Target, a nucleotidyltransferase domain-containing protein from Oscillospiraceae (possibly a single domain of it): MKELDFIRDQIVRIADPTRIYLFGSYARGTQRPESDFDICIVARTENKRRLLTELYFLVEAEHPIDFLLYTPEEWEACLADELSFASQLSREGVLLYG

Starting nanobody: QVQLQESGGGLVQAGGSLRLSCAASGSIFSIIVMGWYRQAPGKQRELVAAIFSSGGTDYANSVKGRFTISRDNAANTVYLQMNSLKPEDTAVYYCNVDGFSSDGYGFVYWGQGTQVTVSS

Backbone model:
């Protein structure tokens, strides 16, 4: 929990997101000690590659992090399909921010 | 318009291997995640494996160590290598993309599914 709070706060400062979710094995409780955190970020950006590069470079964590990034417009559009990856993530993920 | 073309399904004995592939065609502007889902009779569709634009992956616990997702970024193609197959892997496997086409339509694309049957 403390590590996730620290990760969340860093992402908020870097990306000003509308939402952050934890997903994947840590959200399901099936993680191994060496497992990566899977973090989904919904944030406005004119350049997704640049933002992802900044996140990978600047976010400090004890575990490696895999980032998944949607803009708010992409997120809402994908949620319109109840079976999409985004929709499954929104139901099964752990909301960290938003 | 984006279309997903799946291949590689079929009948295989327990312990065997199959390789699924899914090629995305059409004008895709942005791919956020590609992956494989499966649905067995009487069950809900479930995630099998996903690969993110960043290169990160997520696997269902039941397939970890046996299945490997990979992708050819240049060809917008995703693969699922399925080893050590079990009868409980029997299902229709669906390719899925969350993404945006350059013509402004659709953010979610699904293949029509390919049957995988694992006999004991």
């Amino acid at each position: 929990m403390k590590e996730l709070d620290f990760i969340r706060d860093q992402i908020v400062r870097i990306a000003d997101p509308t939402r952050i979710y934890l997903f994947g094995s840590y959200a399901r409780g099936t993680q191994r000690p060496e497992s990566d955190f899977d973090i989904c970020i919904v944030a406005r950006t004119e350049n997704k590659r640049r933002l992802l590069t900044e996140l990978y470079f600047l976010v400090e964590a004890e575990h490696p992090i895999d980032f998944l990034l949607y803009t708010p417009e992409e997120w809402e559009a994908c949620l319109a399909d109840e079976l999409s990856f985004a929709s499954q993530l929104s139901r099964e993920g752990v909301l960290l921010y938003g | 318009q984006v279309q997903l073309q799946e291949s590689g399904g079929g009948l295989v004995q327990a312990g065997g291997s199959l390789r699924l592939s899914c090629a995305a065609s059409g004008s895709i502007f942005s791919i956020i995640v590609m992956g494989w889902y499966r649905q067995a009779p009487g069950k809900q569709r479930e995630l099998v494996a996903a690969i993110f634009s960043s290169g990160g992956t997520d696997y269902a616990n039941s397939v970890k160590g046996r299945f490997t997702i990979s992708r050819d970024n240049a060809a917008n193609t995703v693969y699922l290598q399925m080893n050590s197959l079990k009868p409980e892997d029997t299902a229709v496997y669906y390719c899925n993309v969350d993404g945006f086409s350059s013509d402004g339509y659709g953010f979610v694309y699904w293949g029509q599914g390919t049957q995988v049957t694992v006999s004991s």

The site on the target comprised helical residues including Arg28, Glu74, Cys78, Phe85 and Ala86, strand residues Asp38 and Asp66 to Tyr70, and loop residues including Phe23, Asp81, Leu83 and Ser84. Numbering is sequential along each chain, not by an antibody scheme. All structures and outcomes were predicted by a model, and no binding was measured. Each candidate was built from and compared with the reference, the best design up to that point.

## Candidate 1

V33I/G56L altered the binder's Val33 (CDR1), which rested on target Phe85, and Gly56 (CDR2), which grazed target Asp66. The candidate scored far below the starting design and could not be placed reliably. Either larger side chain may have crowded the interface.

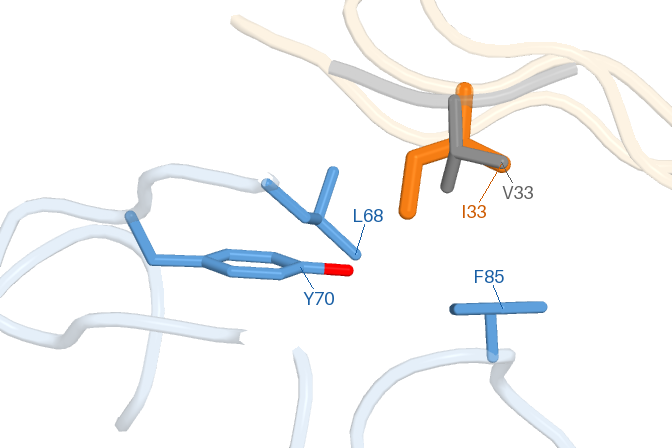
V33I overlaid on the reference pose near target Leu68, Tyr70 and Phe85, with the old side chain gray, the new one orange and target residues blue. In every panel, a dashed line is a polar contact in that particular model; the text goes by what most predictions agree on, which may be fewer bonds.

## Candidate 2

F107E replaced a CDR3 ring that lay against target Glu74, Ala77 and Cys78. Predicted affinity was essentially unchanged, and the edit was not kept. The glutamate only brushed Cys78, and binder Tyr37 lost its hydrogen bond to target Gln88. The ring apparently contributed little on balance.

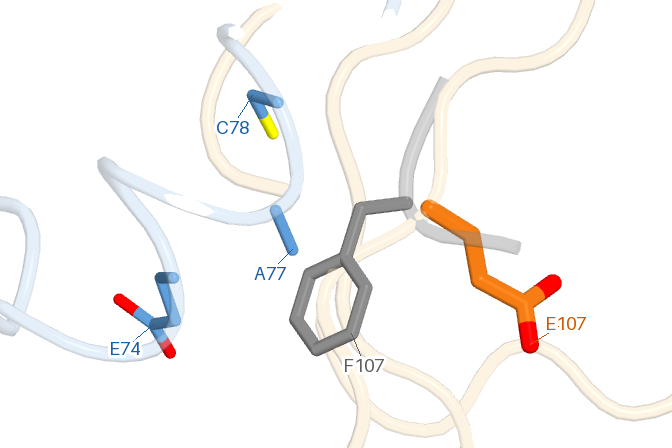
F107E beside target Glu74, Ala77 and Cys78.

## Candidate 3

V33T/F52L changed the binder's Val33, on target Phe85, and Phe52 (CDR2), which met target Phe23, Asp66, Leu68 and Phe85. By the model, this candidate was much less likely to bind. No dependable pose emerged, perhaps because both edits reduced the nonpolar surface facing a hydrophobic patch.

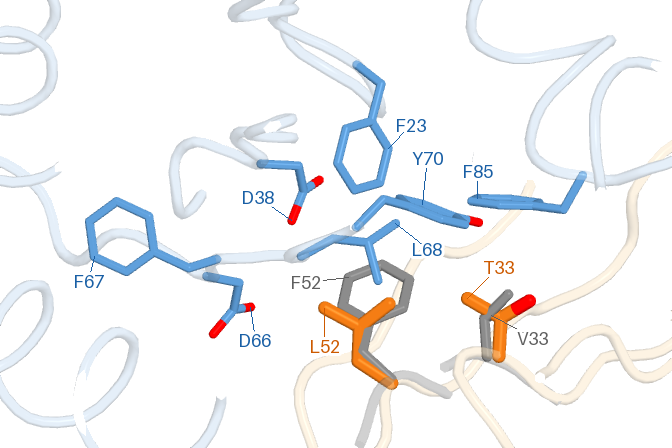
V33T/F52L with target Phe23, Leu68, Phe85 and their neighbours.

## Candidate 4

V33Y/G56R enlarged the binder residues beside target Phe85 and Asp66, respectively. The pair underperformed severely in silico, leaving the pose unresolved. Arginine could in principle pair with Asp66, but either bulky residue may have lacked room.

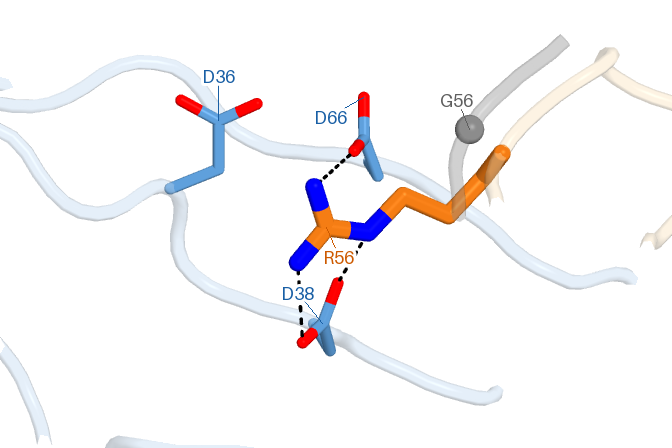
G56R near target Asp36, Asp38 and Asp66.

## Candidate 5

V108I lengthened a CDR3 side chain in contact with target Cys78, Asp81 and Ser84. Predicted affinity fell. Isoleucine kept those partners, but binder Trp110 lost its hydrogen bond to Asp81 and binder Phe52 left target Asp66. The added bulk may have disturbed a close fit.

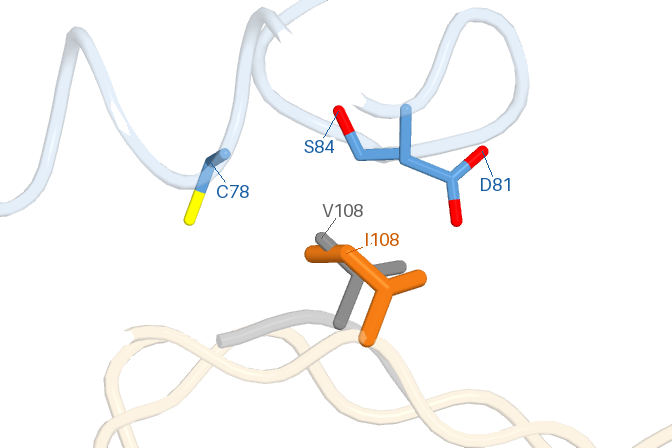
V108I against target Cys78, Asp81 and Ser84.

## Candidate 6

S30F/V108I combined the previous edit with one at binder Ser30 (CDR1), which had no consistent partner. It scored below the reference. Phe30 reached target Lys48 and Ile108 kept the valine's contacts, so the new contact seemingly did not offset the isoleucine's cost.

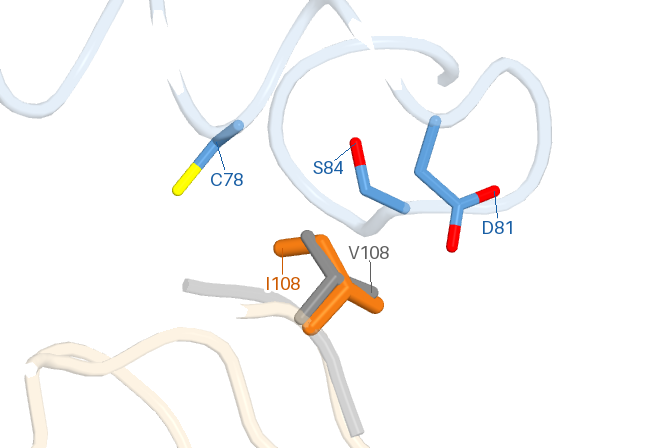
V108I in this candidate, with target Cys78, Asp81 and Ser84.

## Candidate 7

F107G removed the binder side chain lying on target Glu74, Ala77 and Cys78. The candidate outperformed the starting design in silico and became the reference. Glycine only skimmed Ala77 and Cys78, and hydrogen bonds from binder Tyr37 and Ser54 disappeared. The contacts did not explain the gain, although glycine may have relaxed CDR3.

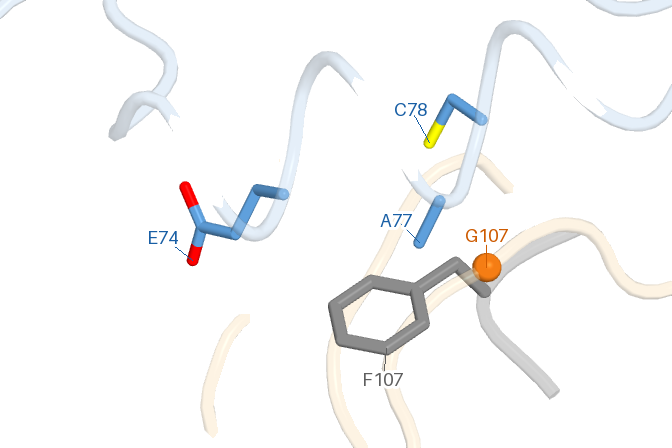
F107G beside target Glu74, Ala77 and Cys78.

## Candidate 8

D58I/G107L replaced binder Asp58 (CDR2), salt-bridged to target Arg28 but close to the like-charged target Asp38, and Gly107, which skimmed target Ala77 and Cys78. The edits were expected to hurt. Ile58 met target Phe23 and Phe85 but forfeited the salt bridge, while Leu107 hardly reached Cys78. The lost charge or the restored bulk could have been responsible.

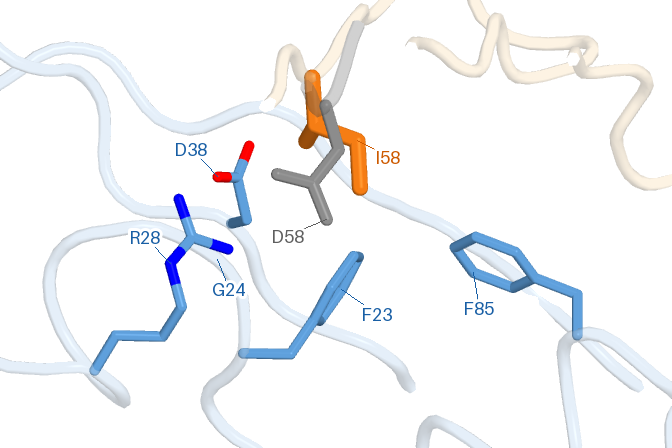
D58I among target Phe23, Arg28, Asp38 and Phe85.

## Candidate 9

D98E/F100T edited CDR3. Binder Asp98 hydrogen-bonded to target Tyr70 and the Ala86 backbone and touched Cys78 and Phe85, while binder Phe100 leaned on target Glu74. Predicted affinity rose, and both edits were carried forward. Glu98 kept those hydrogen bonds, added one to the Phe85 backbone and contacted Ser84; Thr100 hydrogen-bonded to Glu74. Longer reach and a polar partner for Glu74 may each have helped.

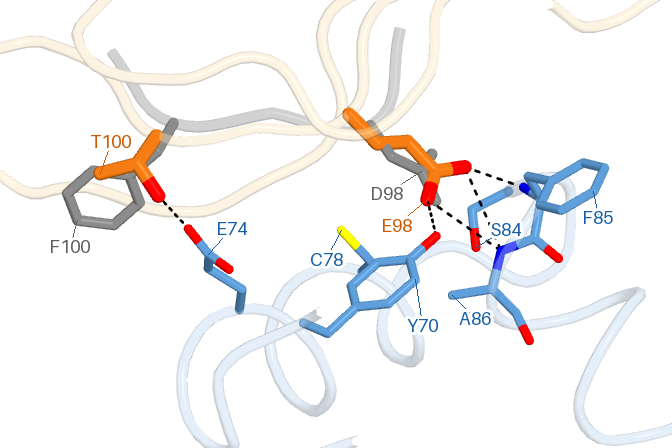
D98E/F100T with target Tyr70, Glu74, Phe85 and Ala86.

## Candidate 10

E98F/V108Y put rings in place of binder Glu98, bonded to target Tyr70 and the Phe85 and Ala86 backbone, and Val108, against target Cys78, Asp81 and Ser84. The candidate scored far below the reference, with no credible pose. Phenylalanine cannot make the glutamate's hydrogen bonds, and tyrosine probably overfilled a spot where even isoleucine had been unfavourable.

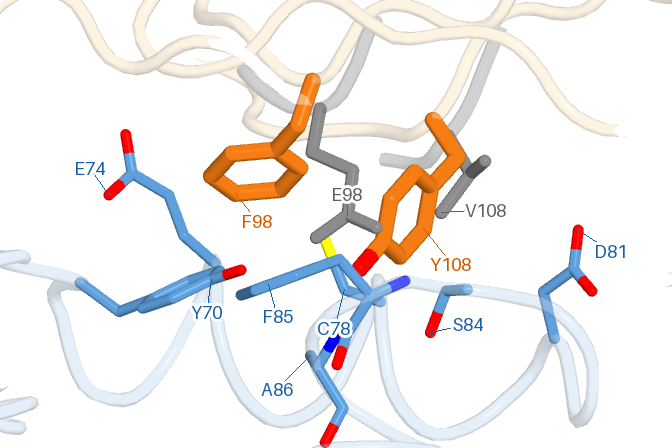
E98F/V108Y overlaid on the reference pose near target Tyr70, Cys78, Asp81 and Phe85.

## Candidate 11

E98Q neutralized the binder glutamate bonded to target Tyr70 and the Phe85 and Ala86 backbone. By the model, binding became less likely. Glutamine kept the Tyr70 and Ala86 bonds but lost the Phe85 bond and the Ser84 contact. With length nearly unchanged, this suggested that a carboxylate better accepts hydrogen bonds from these backbone amides.

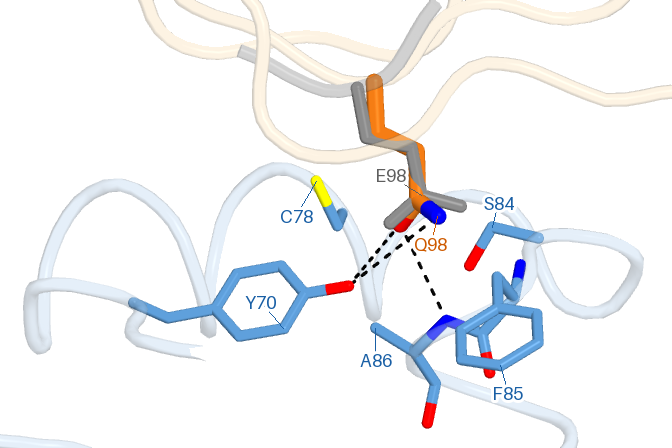
E98Q with target Tyr70, Ser84, Phe85 and Ala86.

## Candidate 12

F52D exchanged the binder ring contacting target Phe23, Leu68 and Phe85 for a short acid. Predicted affinity fell steeply, and the model found no reliable pose. The edit probably stripped away hydrophobic contact while placing negative charge near target Asp38 and Asp66.

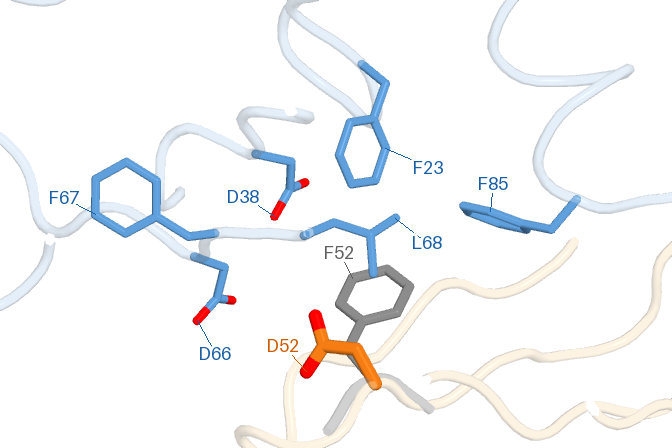
F52D overlaid on the reference pose near target Phe23, Asp38, Asp66, Leu68 and Phe85.

## Candidate 13

A50E/T100N changed binder Ala50 (CDR2), against target Phe85, and Thr100, hydrogen-bonded to target Glu74. The candidate underperformed by a wide margin in silico. The pose shifted: Asn100 bonded to the backbone of target Phe67 and Leu69, Glu50 scarcely met Phe85, and binder Tyr37 and Leu47 lost their Phe85 contacts. A charge forced against that ring plausibly displaced the binder, though neither edit was tested alone.

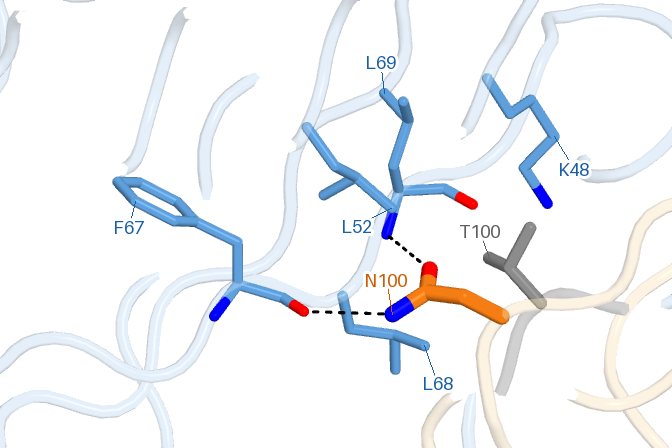
T100N near target Phe67, Leu68 and Leu69, with the earlier binder overlaid on the new pose.

## Candidate 14

I32F/F52Y altered binder Ile32 (CDR1), on target Leu68, Tyr70 and Glu74, and Phe52, on target Phe23, Leu68 and Phe85. It scored below the reference. Tyr52 kept the same partners, Phe32 traded Leu68 for Cys78, and binder Glu98 lost target Ser84. Phe32 may have crowded CDR3, or the new hydroxyl may have been poorly accommodated.

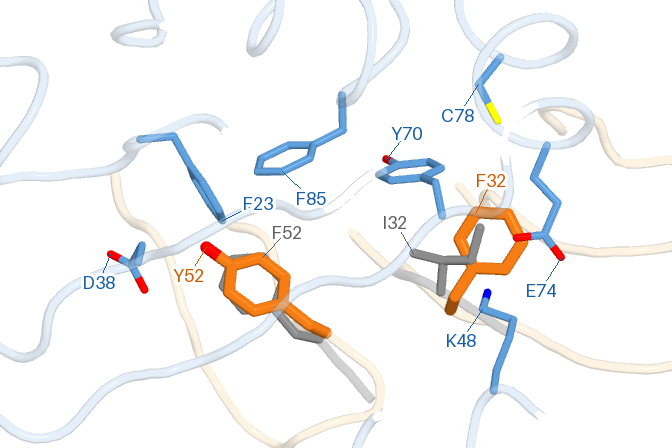
I32F/F52Y with target Phe23, Tyr70, Glu74, Cys78 and Phe85.

## Candidate 15

S54P/D58E changed binder Ser54, marginally in contact with target Tyr56, Asp66 and Phe67, and Asp58, salt-bridged to target Arg28. The candidate was more likely to bind, by the model, and became the reference. Glu58 kept the salt bridge and also lay against target Phe23 and Phe85, despite nearby Asp38. Pro54 had no steady partner. The longer acid may have combined charge pairing with packing, while proline may have stiffened CDR2.

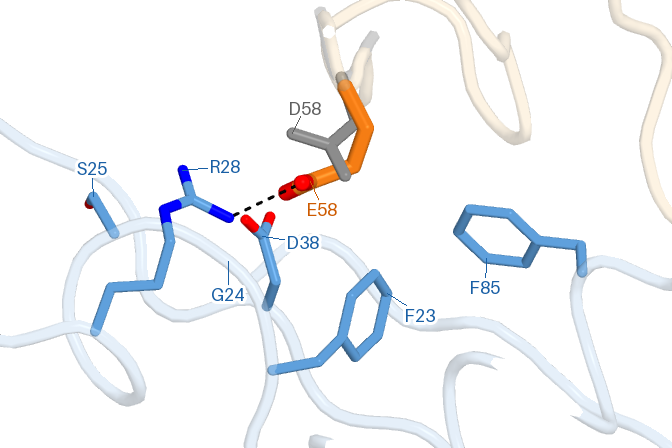
D58E among target Phe23, Arg28, Asp38 and Phe85.

## Candidate 16

E58N/E98I replaced binder Glu58, paired with target Arg28, and Glu98, bonded to target Tyr70 and the Phe85 and Ala86 backbone. The edits were expected to hurt greatly, and no trustworthy pose was obtained. Removing both polar anchors was the likely cause.

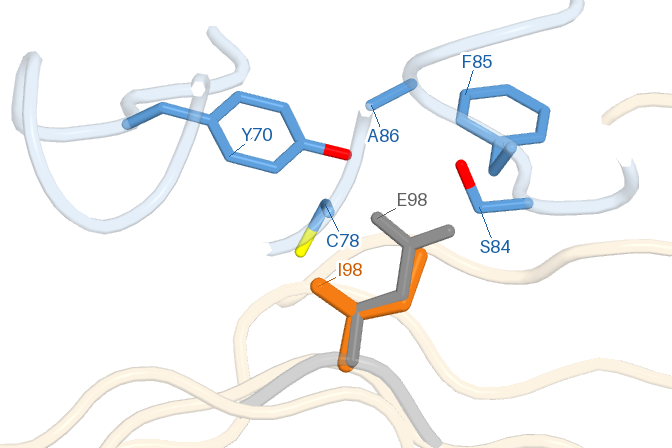
E98I overlaid on the reference pose near target Tyr70, Phe85 and Ala86.

## Candidate 17

G55D/E98D added an acid at binder Gly55, which grazed target Asp66, and shortened Glu98 at target Tyr70, Phe85 and Ala86. Predicted affinity fell. Asp98 kept the Tyr70 and Ala86 bonds but no longer reached Phe85, and Asp55 remained at the edge of Asp66. Shorter reach or charge repulsion could account for the drop.

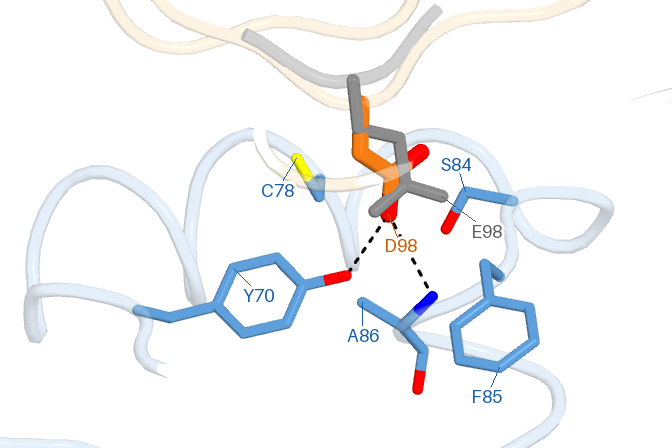
E98D with target Tyr70, Phe85 and Ala86.

## Final design

Candidate 15, carrying S54P/D58E/D98E/F100T/F107G, was the best overall. It scored far above the starting design, with a confidently modelled interface.

Final sequence: QVQLQESGGGLVQAGGSLRLSCAASGSIFSIIVMGWYRQAPGKQRELVAAIFSPGGTEYANSVKGRFTISRDNAANTVYLQMNSLKPEDTAVYYCNVEGTSSDGYGGVYWGQGTQVTVSS

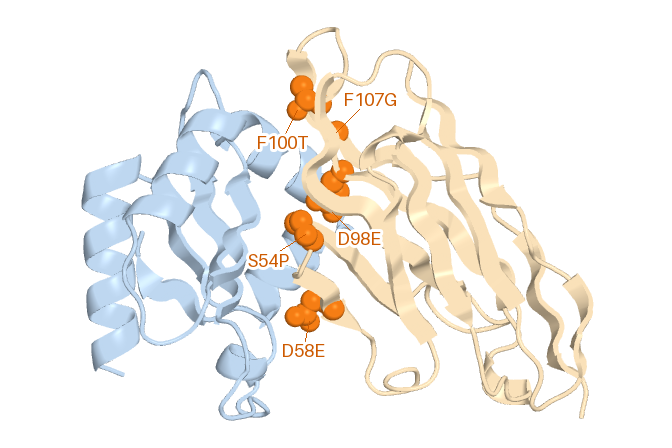
The final complex, with the target pale blue, the binder pale orange and side chains differing from the start as orange spheres.

The predictions favoured a hydrophobic centre flanked by polar anchors. Binder Val33, Leu47 and Ala50 covered target Phe85, and binder Phe52 met target Phe23 and Leu68. Glutamate was preferred at binder position 98, reaching target Tyr70 and the Phe85 and Ala86 backbone, and appeared to suit position 58, opposite target Arg28. Binder Thr100 offered target Glu74 a hydrogen bond, while Val108 and Trp110 held the region around target Asp81. Glycine did best at binder position 107, and proline was accommodated at 54.

The clearest changes to avoid, each tested alone, were an acid at binder position 52, loss of charge at 98 and extra bulk at 108. Candidates that replaced binder Val33, Ala50 or Gly56 all scored far lower, but these edits came only in pairs, so their individual costs remained uncertain.